Client: An arginine on a helix of my target, Toxin RelE3 from Methanomicrobia, sits among glutamates and a valine from my minibinder. What does the surface around it want?

Target: MYSILYSPGARRDLQKLPIDVAKRIVTAIREIQDDPKAHAKKLKGSPKSPLYSLRIGEYRVIMSIDGDKLIIFVIEVGHRSVIYRKS

Starting binder: MEEQIKNLIKQFYKDVKKAGKDEVMVETLVLLKLDEIDDLTEKSGTKEAKALLKFFLKQAEKAMKEVKKANQ

Folding the sequences together gives this model.
């Protein structure tokens, strides 16, 4: 059973979202809590500190998953289209 | 700032009551209120603001325990 921790940045990201959306994201993270690596996509280019991505509708969650300490550390939450609009 | 923090804690109680047995909503409310209270505590820097943050953290833990028990 993994413990879930949210970075200050991730909490701030969630604060910017409507409460319904924030709840959906929290729900999705809790649903993978028993086996997070089976449900999240491992991101390449992070061999020492592998990062994982979880897609939730039009949002993605970036997290680290520590299998030794059983910790999911939520790093950021973002809307997939926001980066595209600004570039 | 301390009065703003007290008002946020009062709102947290109201929101938790409305959430009822919805454990995920209670957790979401804790995360959102923690962000707001953390920000105000940092800006204030007073001992009273820091004590209010500690008080909130205890109340948030109680709320999570109570909703988890209600779903057993």

Consultant: Each trial compares a variant with the parent, the best design up to that point. All structures and binding changes here are computed, with no measurement to confirm them.

Client: After E23Q and T28Y, how well does the binder bind?

Consultant: Far less well, by prediction. In the binder's second helix, Glu23 forms a salt bridge with target Arg30, and binder Thr28 rests against target Ala22 and Lys23. Glutamine removes the charge and tyrosine may be too bulky, but the variant has no reliable placement, and either mutation could be responsible.

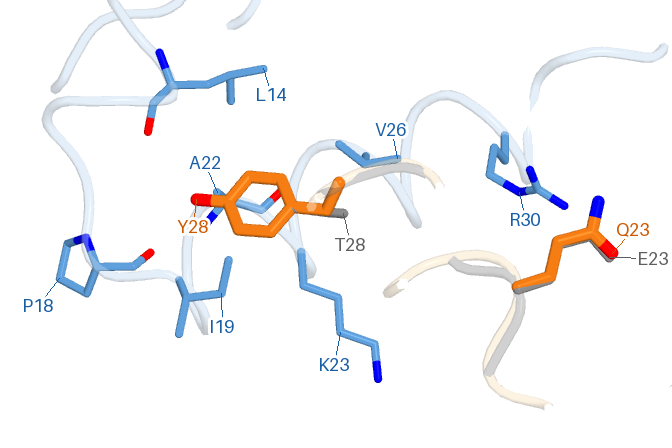
T28Y and E23Q overlaid on the parent's pose near target Ala22, Lys23 and Arg30, with old side chains gray, new ones orange and target residues blue. Only one of the repeated predictions is pictured each time, with dashes for its possible hydrogen bonds; the discussion ignores those that don't recur across predictions.

Client: What happens when the binder carries E23R and L29F?

Consultant: Predicted binding deteriorates sharply. Arginine puts a positive charge where binder Glu23 pairs with target Arg30, which suggests repulsion. Binder Leu29 only grazes target Ile19, and without a dependable bound structure, the phenylalanine's role is unclear.

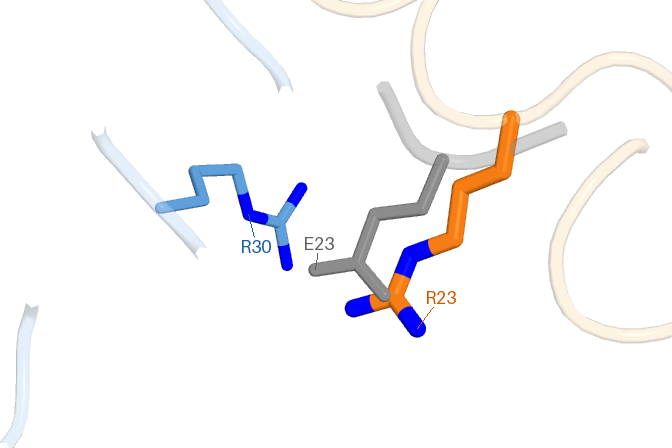
E23R beside target Arg30.

Client: Is L32I affinity-enhancing, affinity-reducing or neutral?

Consultant: Strongly enhancing in the predictions, so this becomes the parent. In the binder's second helix, Leu32 touches target Leu14, Gln15 and Ile19, whereas isoleucine keeps only Gln15. Nearby, binder Asp35 gains contact with Gln15, and binder Glu36 gains a hydrogen bond to it. Branching closer to the backbone may let the neighbours settle better around that glutamine.

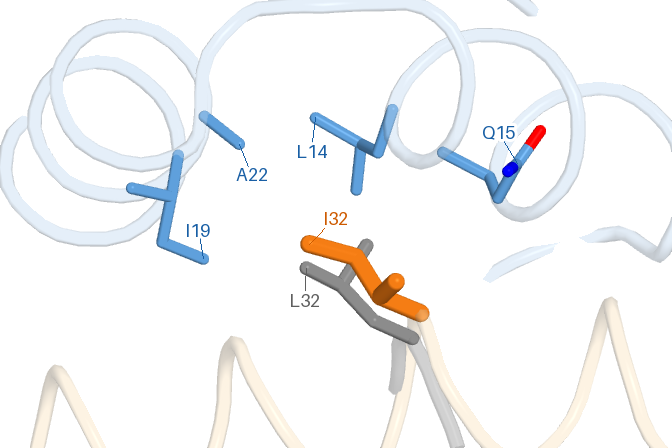
L32I among target Leu14, Gln15, Ile19 and Ala22.

Client: Should I prioritize I32K when choosing binders to make?

Consultant: No, binding is expected to fall, so Ile32 stays. Lysine keeps the contact with target Gln15, reaches Ile19, and hydrogen bonds to the target backbone at Leu14, Gln15 and Leu17. Binder Thr28 also meets Ile19. These additions may not repay the cost of taking a charged group out of water.

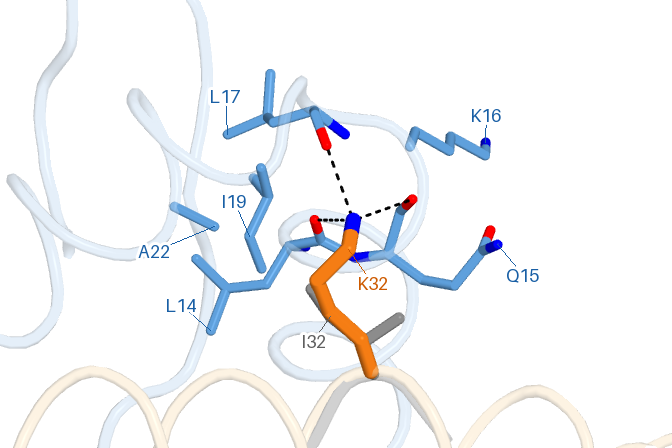
I32K near target Leu14, Gln15, Leu17 and Ile19.

Client: With D22Q, is binding increased, decreased or unchanged?

Consultant: Greatly decreased, as modelled. Asp22, in the loop before the binder's second helix, makes a salt bridge with target Lys23. Glutamine offers a neutral hydrogen bond instead. Since this mutation stands alone, it suggests that the charge, perhaps along with aspartate's short reach, matters here.

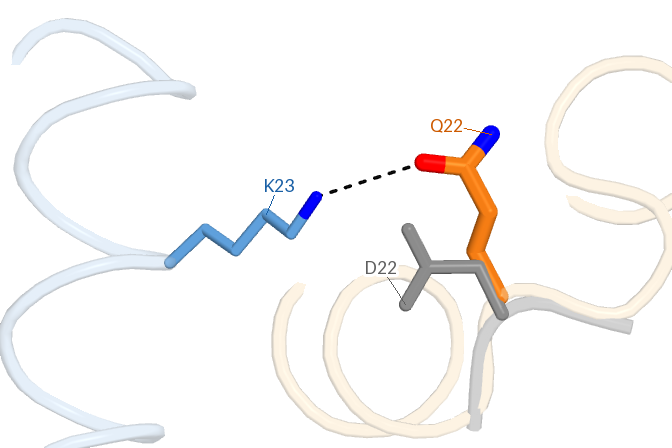
D22Q beside target Lys23.

Client: Should I worry about E23K with D39Y, or welcome it?

Consultant: Worry, as binding is predicted to be much worse. In the parent, Glu23 pairs with target Arg30 and Asp39 with target Arg12. Reversing one charge and removing the other plausibly weakens attraction at both ends of this basic patch, though no trustworthy complex emerges to show it.

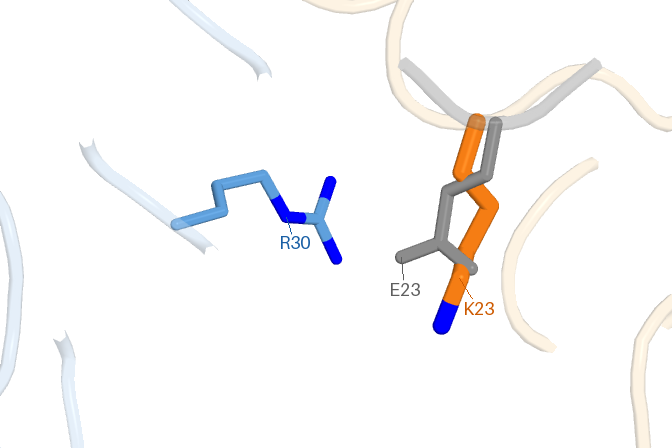
E23K beside target Arg30.

Client: How well does it bind after V24A and L29Y?

Consultant: Much less well, the prediction says. Binder Val24 nestles among target Lys23, Val26, Thr27 and Arg30, a space alanine would probably underfill. Tyrosine adds bulk where binder Leu29 just brushes target Ile19. The variant's position on the target is uncertain, and the effects cannot be separated.

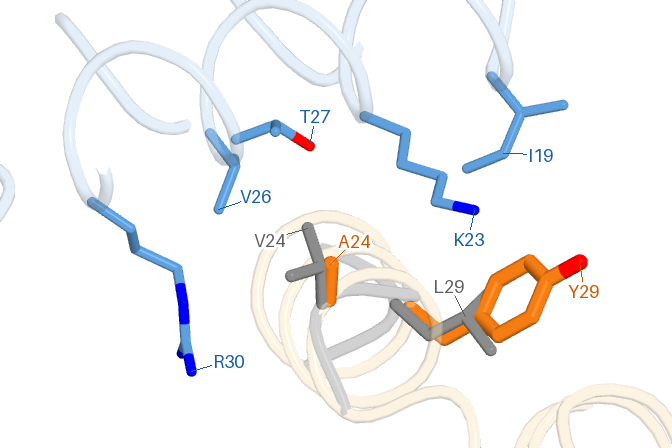
V24A and L29Y overlaid on the parent's pose near target Ile19, Lys23, Val26, Thr27 and Arg30.

Client: What do E23Y and E27D do to binding?

Consultant: It is expected to deteriorate badly. Binder Glu23 and Glu27 both form salt bridges with target Arg30, and Glu27 also lies against target Val26. Tyrosine has no charge, while aspartate keeps it on a shorter arm. That could loosen the hold on Arg30, although the new contacts are unresolved.

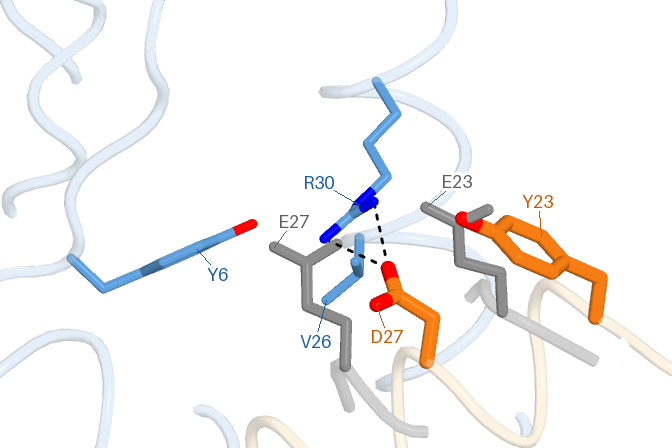
E27D and E23Y near target Tyr6, Val26 and Arg30.

Client: How would you categorise V24Y with L34P?

Consultant: As strongly affinity-reducing, by prediction. Tyrosine may overfill the space binder Val24 occupies against the target helix. Proline replaces a leucine that leans on target Arg11 and, lacking a backbone amide hydrogen, could disrupt the binding helix itself. No convincing bound arrangement is available to distinguish these explanations.

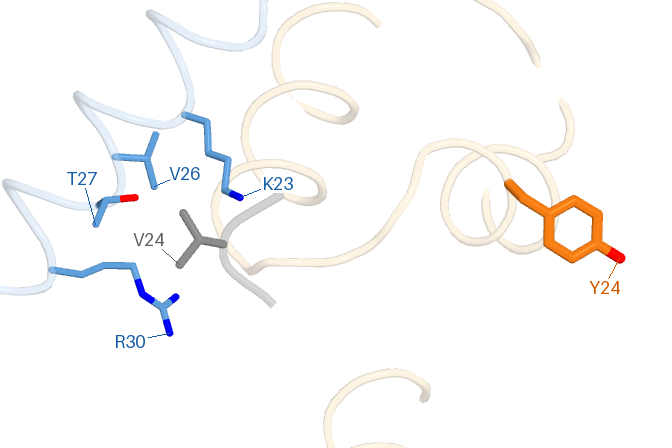
V24Y overlaid on the parent's pose among target Lys23, Val26, Thr27 and Arg30.

Client: Does E23D with L34K deserve priority?

Consultant: No, computed binding falls steeply. Aspartate may be too short to reproduce binder Glu23's salt bridge with target Arg30, and lysine brings positive charge to where binder Leu34 touches target Arg11. The variant cannot be placed with confidence, and this pair does not tell us whether aspartate alone is tolerated.

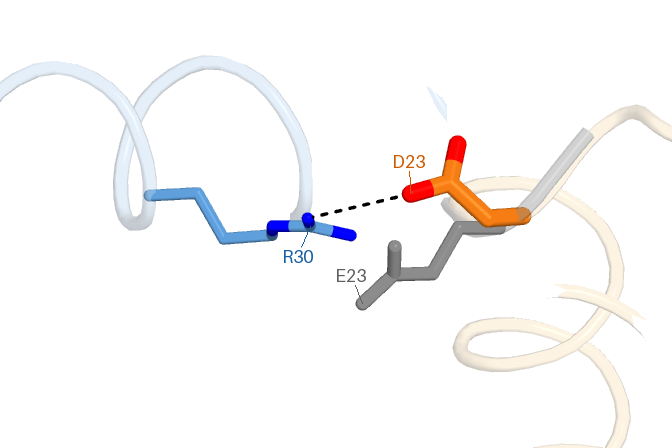
E23D beside target Arg30.

Client: How do you classify the effect of E36N?

Consultant: Predicted binding is decreased. Both binder Glu36 and its replacement touch target Gln15 and hydrogen bond to it, so the contacts do not explain the drop. Asparagine's shorter side chain might fit less comfortably.

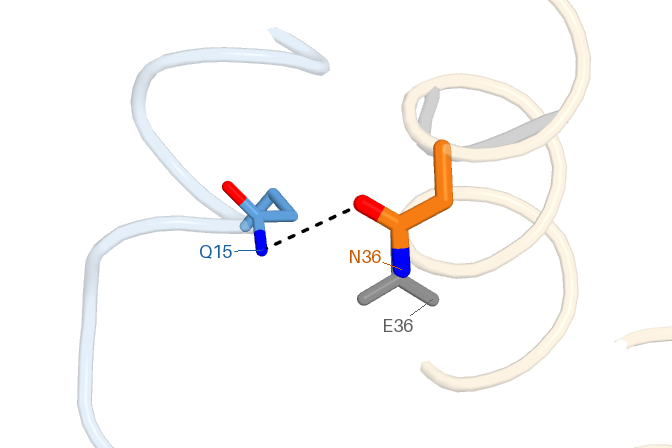
E36N beside target Gln15.

Client: Is L31D with L34D a concern or not?

Consultant: It is, with binding predicted to worsen greatly. Binder Leu31 sits against target Tyr6 and Arg11, and binder Leu34 also meets Arg11. Acids might seem natural partners for arginine, but short, charged aspartates surrender nonpolar surface and favor helices less. That is a likely cost, though the bound geometry is uncertain.

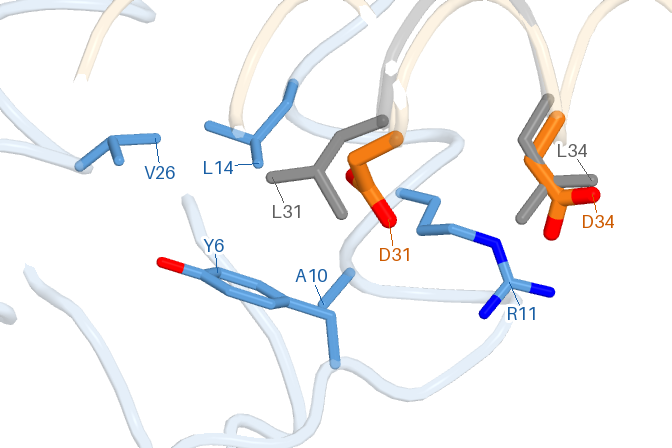
L31D and L34D overlaid on the parent's pose near target Tyr6, Arg11 and Leu14.

Client: After V24K and L34K, how well does it bind?

Consultant: Far less well, as computed. Binder Val24 touches target Lys23 and Arg30, and binder Leu34 touches target Arg11, so each mutation exchanges a nonpolar side chain for a positive one beside positive neighbours. Repulsion is a reasonable inference, although no clear bound arrangement appears.

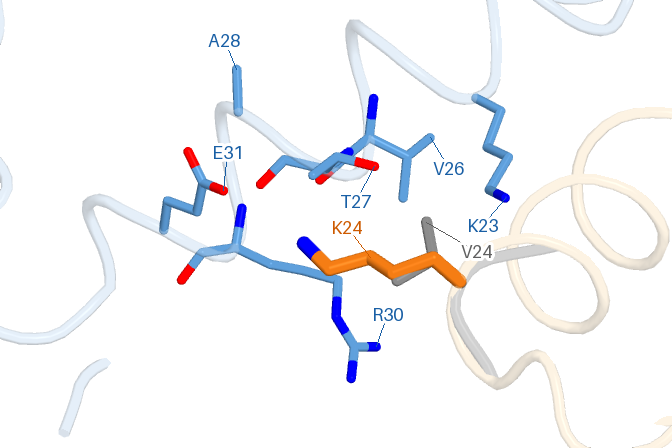
V24K overlaid on the parent's pose among target Lys23, Val26, Thr27 and Arg30.

Client: What happens with E27V and D39S?

Consultant: Modelled binding deteriorates severely. The parent's Glu27 pairs with target Arg30 and its Asp39 with target Arg12, and neither valine nor serine can form a salt bridge. The variant has no well-defined position on the target. Lost charge attraction may be why, but I cannot apportion it.

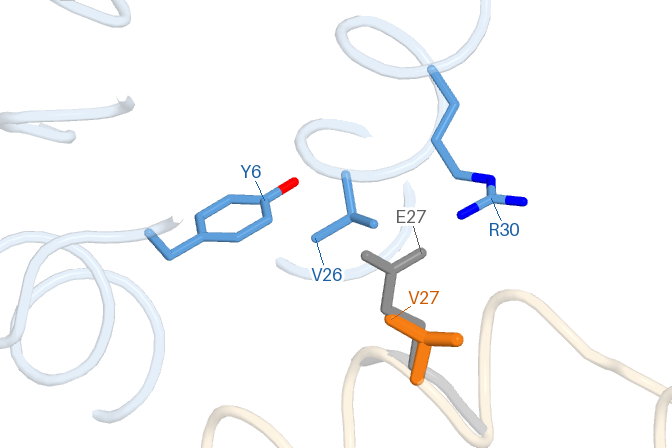
E27V near target Tyr6, Val26 and Arg30.

Client: Does M25Q with D35E enhance affinity, reduce it or leave it alone?

Consultant: It greatly reduces predicted affinity. Binder Met25 covers target Ile19 and Lys23, while glutamine keeps only Lys23, with binder Thr28 picking up Ile19. Glutamate at 35 retains the salt bridge to target Arg12 and adds one to Arg11, but leaves target Gln15, which also loses its hydrogen bond from binder Glu36. The extra charge pairing apparently fails to offset these losses.

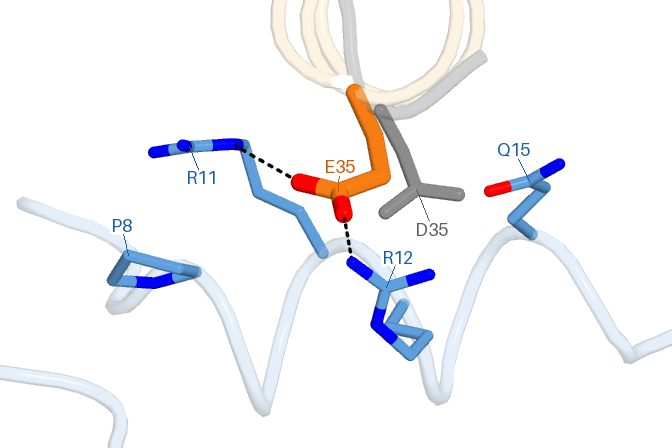
D35E near target Pro8, Arg11, Arg12 and Gln15.

Client: Should I prioritize V24I?

Consultant: No, binding is expected to fall, and the parent keeps Val24. Both side chains touch target Lys23, Val26, Thr27 and Arg30, so the contacts alone do not account for the difference. Isoleucine is just one carbon larger, which suggests that valine already fills the available space.

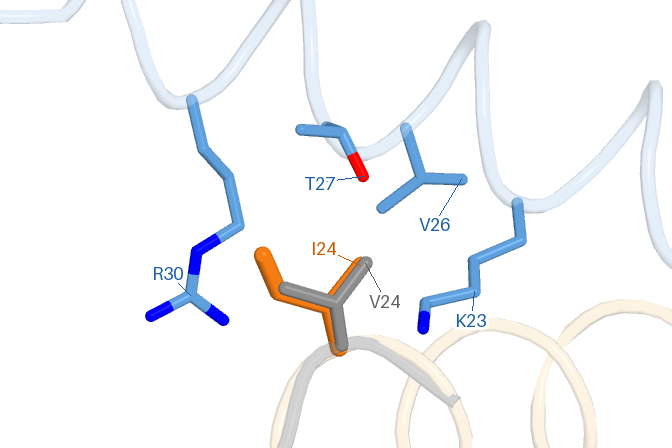
V24I among target Lys23, Val26, Thr27 and Arg30.

Client: With D35S and T41V, is binding increased, decreased or unchanged?

Consultant: Greatly increased, by prediction, and both mutations join the parent. Serine gives up binder Asp35's salt bridge with target Arg12, stays against target Arg11 and Gln15, and hydrogen bonds to Gln15 as binder Glu36 stops doing so. Binder Leu31 gains contact with target Leu14, so the smaller residue may allow closer seating. Binder position 41 has no lasting target contact either way, but valine could act within the binder, so neither mutation gets sole credit.

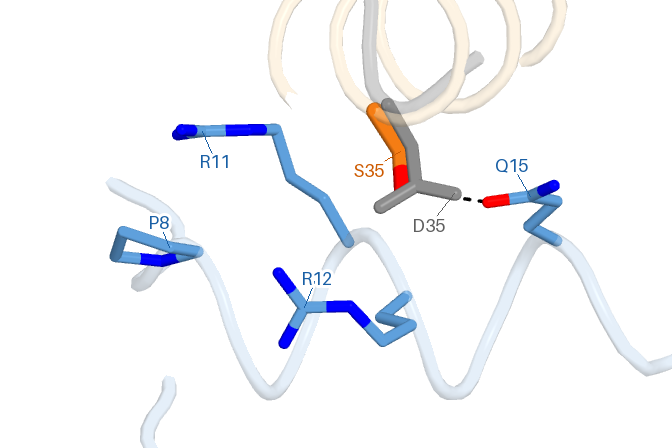
D35S near target Pro8, Arg11, Arg12 and Gln15.

Client: Should I worry about L34H with E36L, or welcome it?

Consultant: Welcome it, since binding is predicted to improve, and this variant becomes the parent. Histidine rests on target Arg11 as binder Leu34 does, and leucine keeps binder Glu36's contact with target Gln15. Meanwhile, binder Thr28 loses touch with target Val26, and binder Ser35 loses its hydrogen bond to Gln15, so the contacts do not explain the gain. A flat ring may suit the arginine, or leucine may cover the glutamine better, but neither mutation is tried alone.

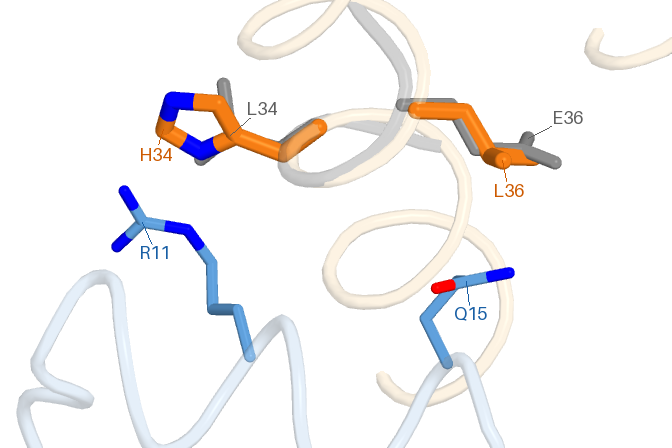
L34H and E36L beside target Arg11 and Gln15.

Client: After M25L and D38E, how well does it bind?

Consultant: About as well as before, as modelled, so the parent stays unchanged. Leucine covers target Ile19 and Lys23 just as binder Met25 does, and glutamate preserves binder Asp38's salt bridge with target Arg11. Each mutation conserves the chemistry of its position, which probably explains the level result.

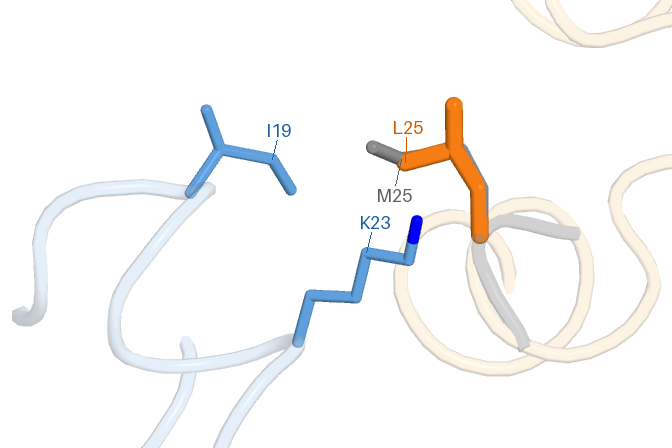
M25L beside target Ile19 and Lys23.

Client: Which design comes out best overall?

Consultant: The one carrying L32I, L34H, D35S, E36L and T41V. It is predicted to bind far better than the starting binder, with a confidently modelled interface formed by its second helix and the loop just before it.

Final binder: MEEQIKNLIKQFYKDVKKAGKDEVMVETLVLIKHSLIDDLVEKSGTKEAKALLKFFLKQAEKAMKEVKKANQ

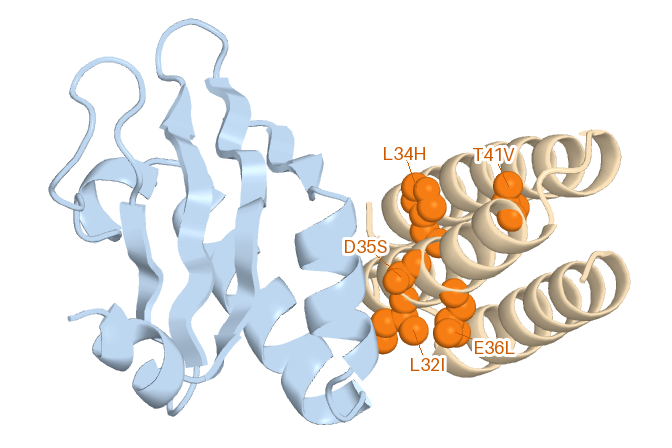
The whole final complex, with the target pale blue, the binder pale orange and the side chains that differ from the start as orange spheres.

Client: So what does this target want from a binder?

Consultant: The predictions favor a helix that brings well-fitted, uncharged side chains to the target and flanks them with acids facing its basic residues. Binder Asp22 pairs with target Lys23, binder Glu23 and Glu27 with target Arg30, and an acid at binder position 38 with target Arg11. The case for Asp22 is the cleanest, because the others change only alongside a second mutation.

Among the binder's uncharged positions, the predictions favor valine at 24, where even isoleucine does less well, and methionine or leucine at 25 over target Ile19. The best design also keeps the compact Thr28 against target Ala22 and Lys23, and Leu31 against target Tyr6 and Arg11. Around target Gln15, isoleucine at binder position 32 is favored in its own right. Binder Ser35 is supported only together with Val41, and binder His34 only together with Leu36.

The computed results argue against positive charges near the target's lysine and arginines, bulky rings at binder positions 24 and 28, aspartates in place of the leucines at 31 and 34, and proline within the helix, though these warnings come from paired mutations. They also caution against choosing a variant merely for an extra hydrogen bond or salt bridge, since on this surface the fit of a side chain appears to matter as much as the partners it gains.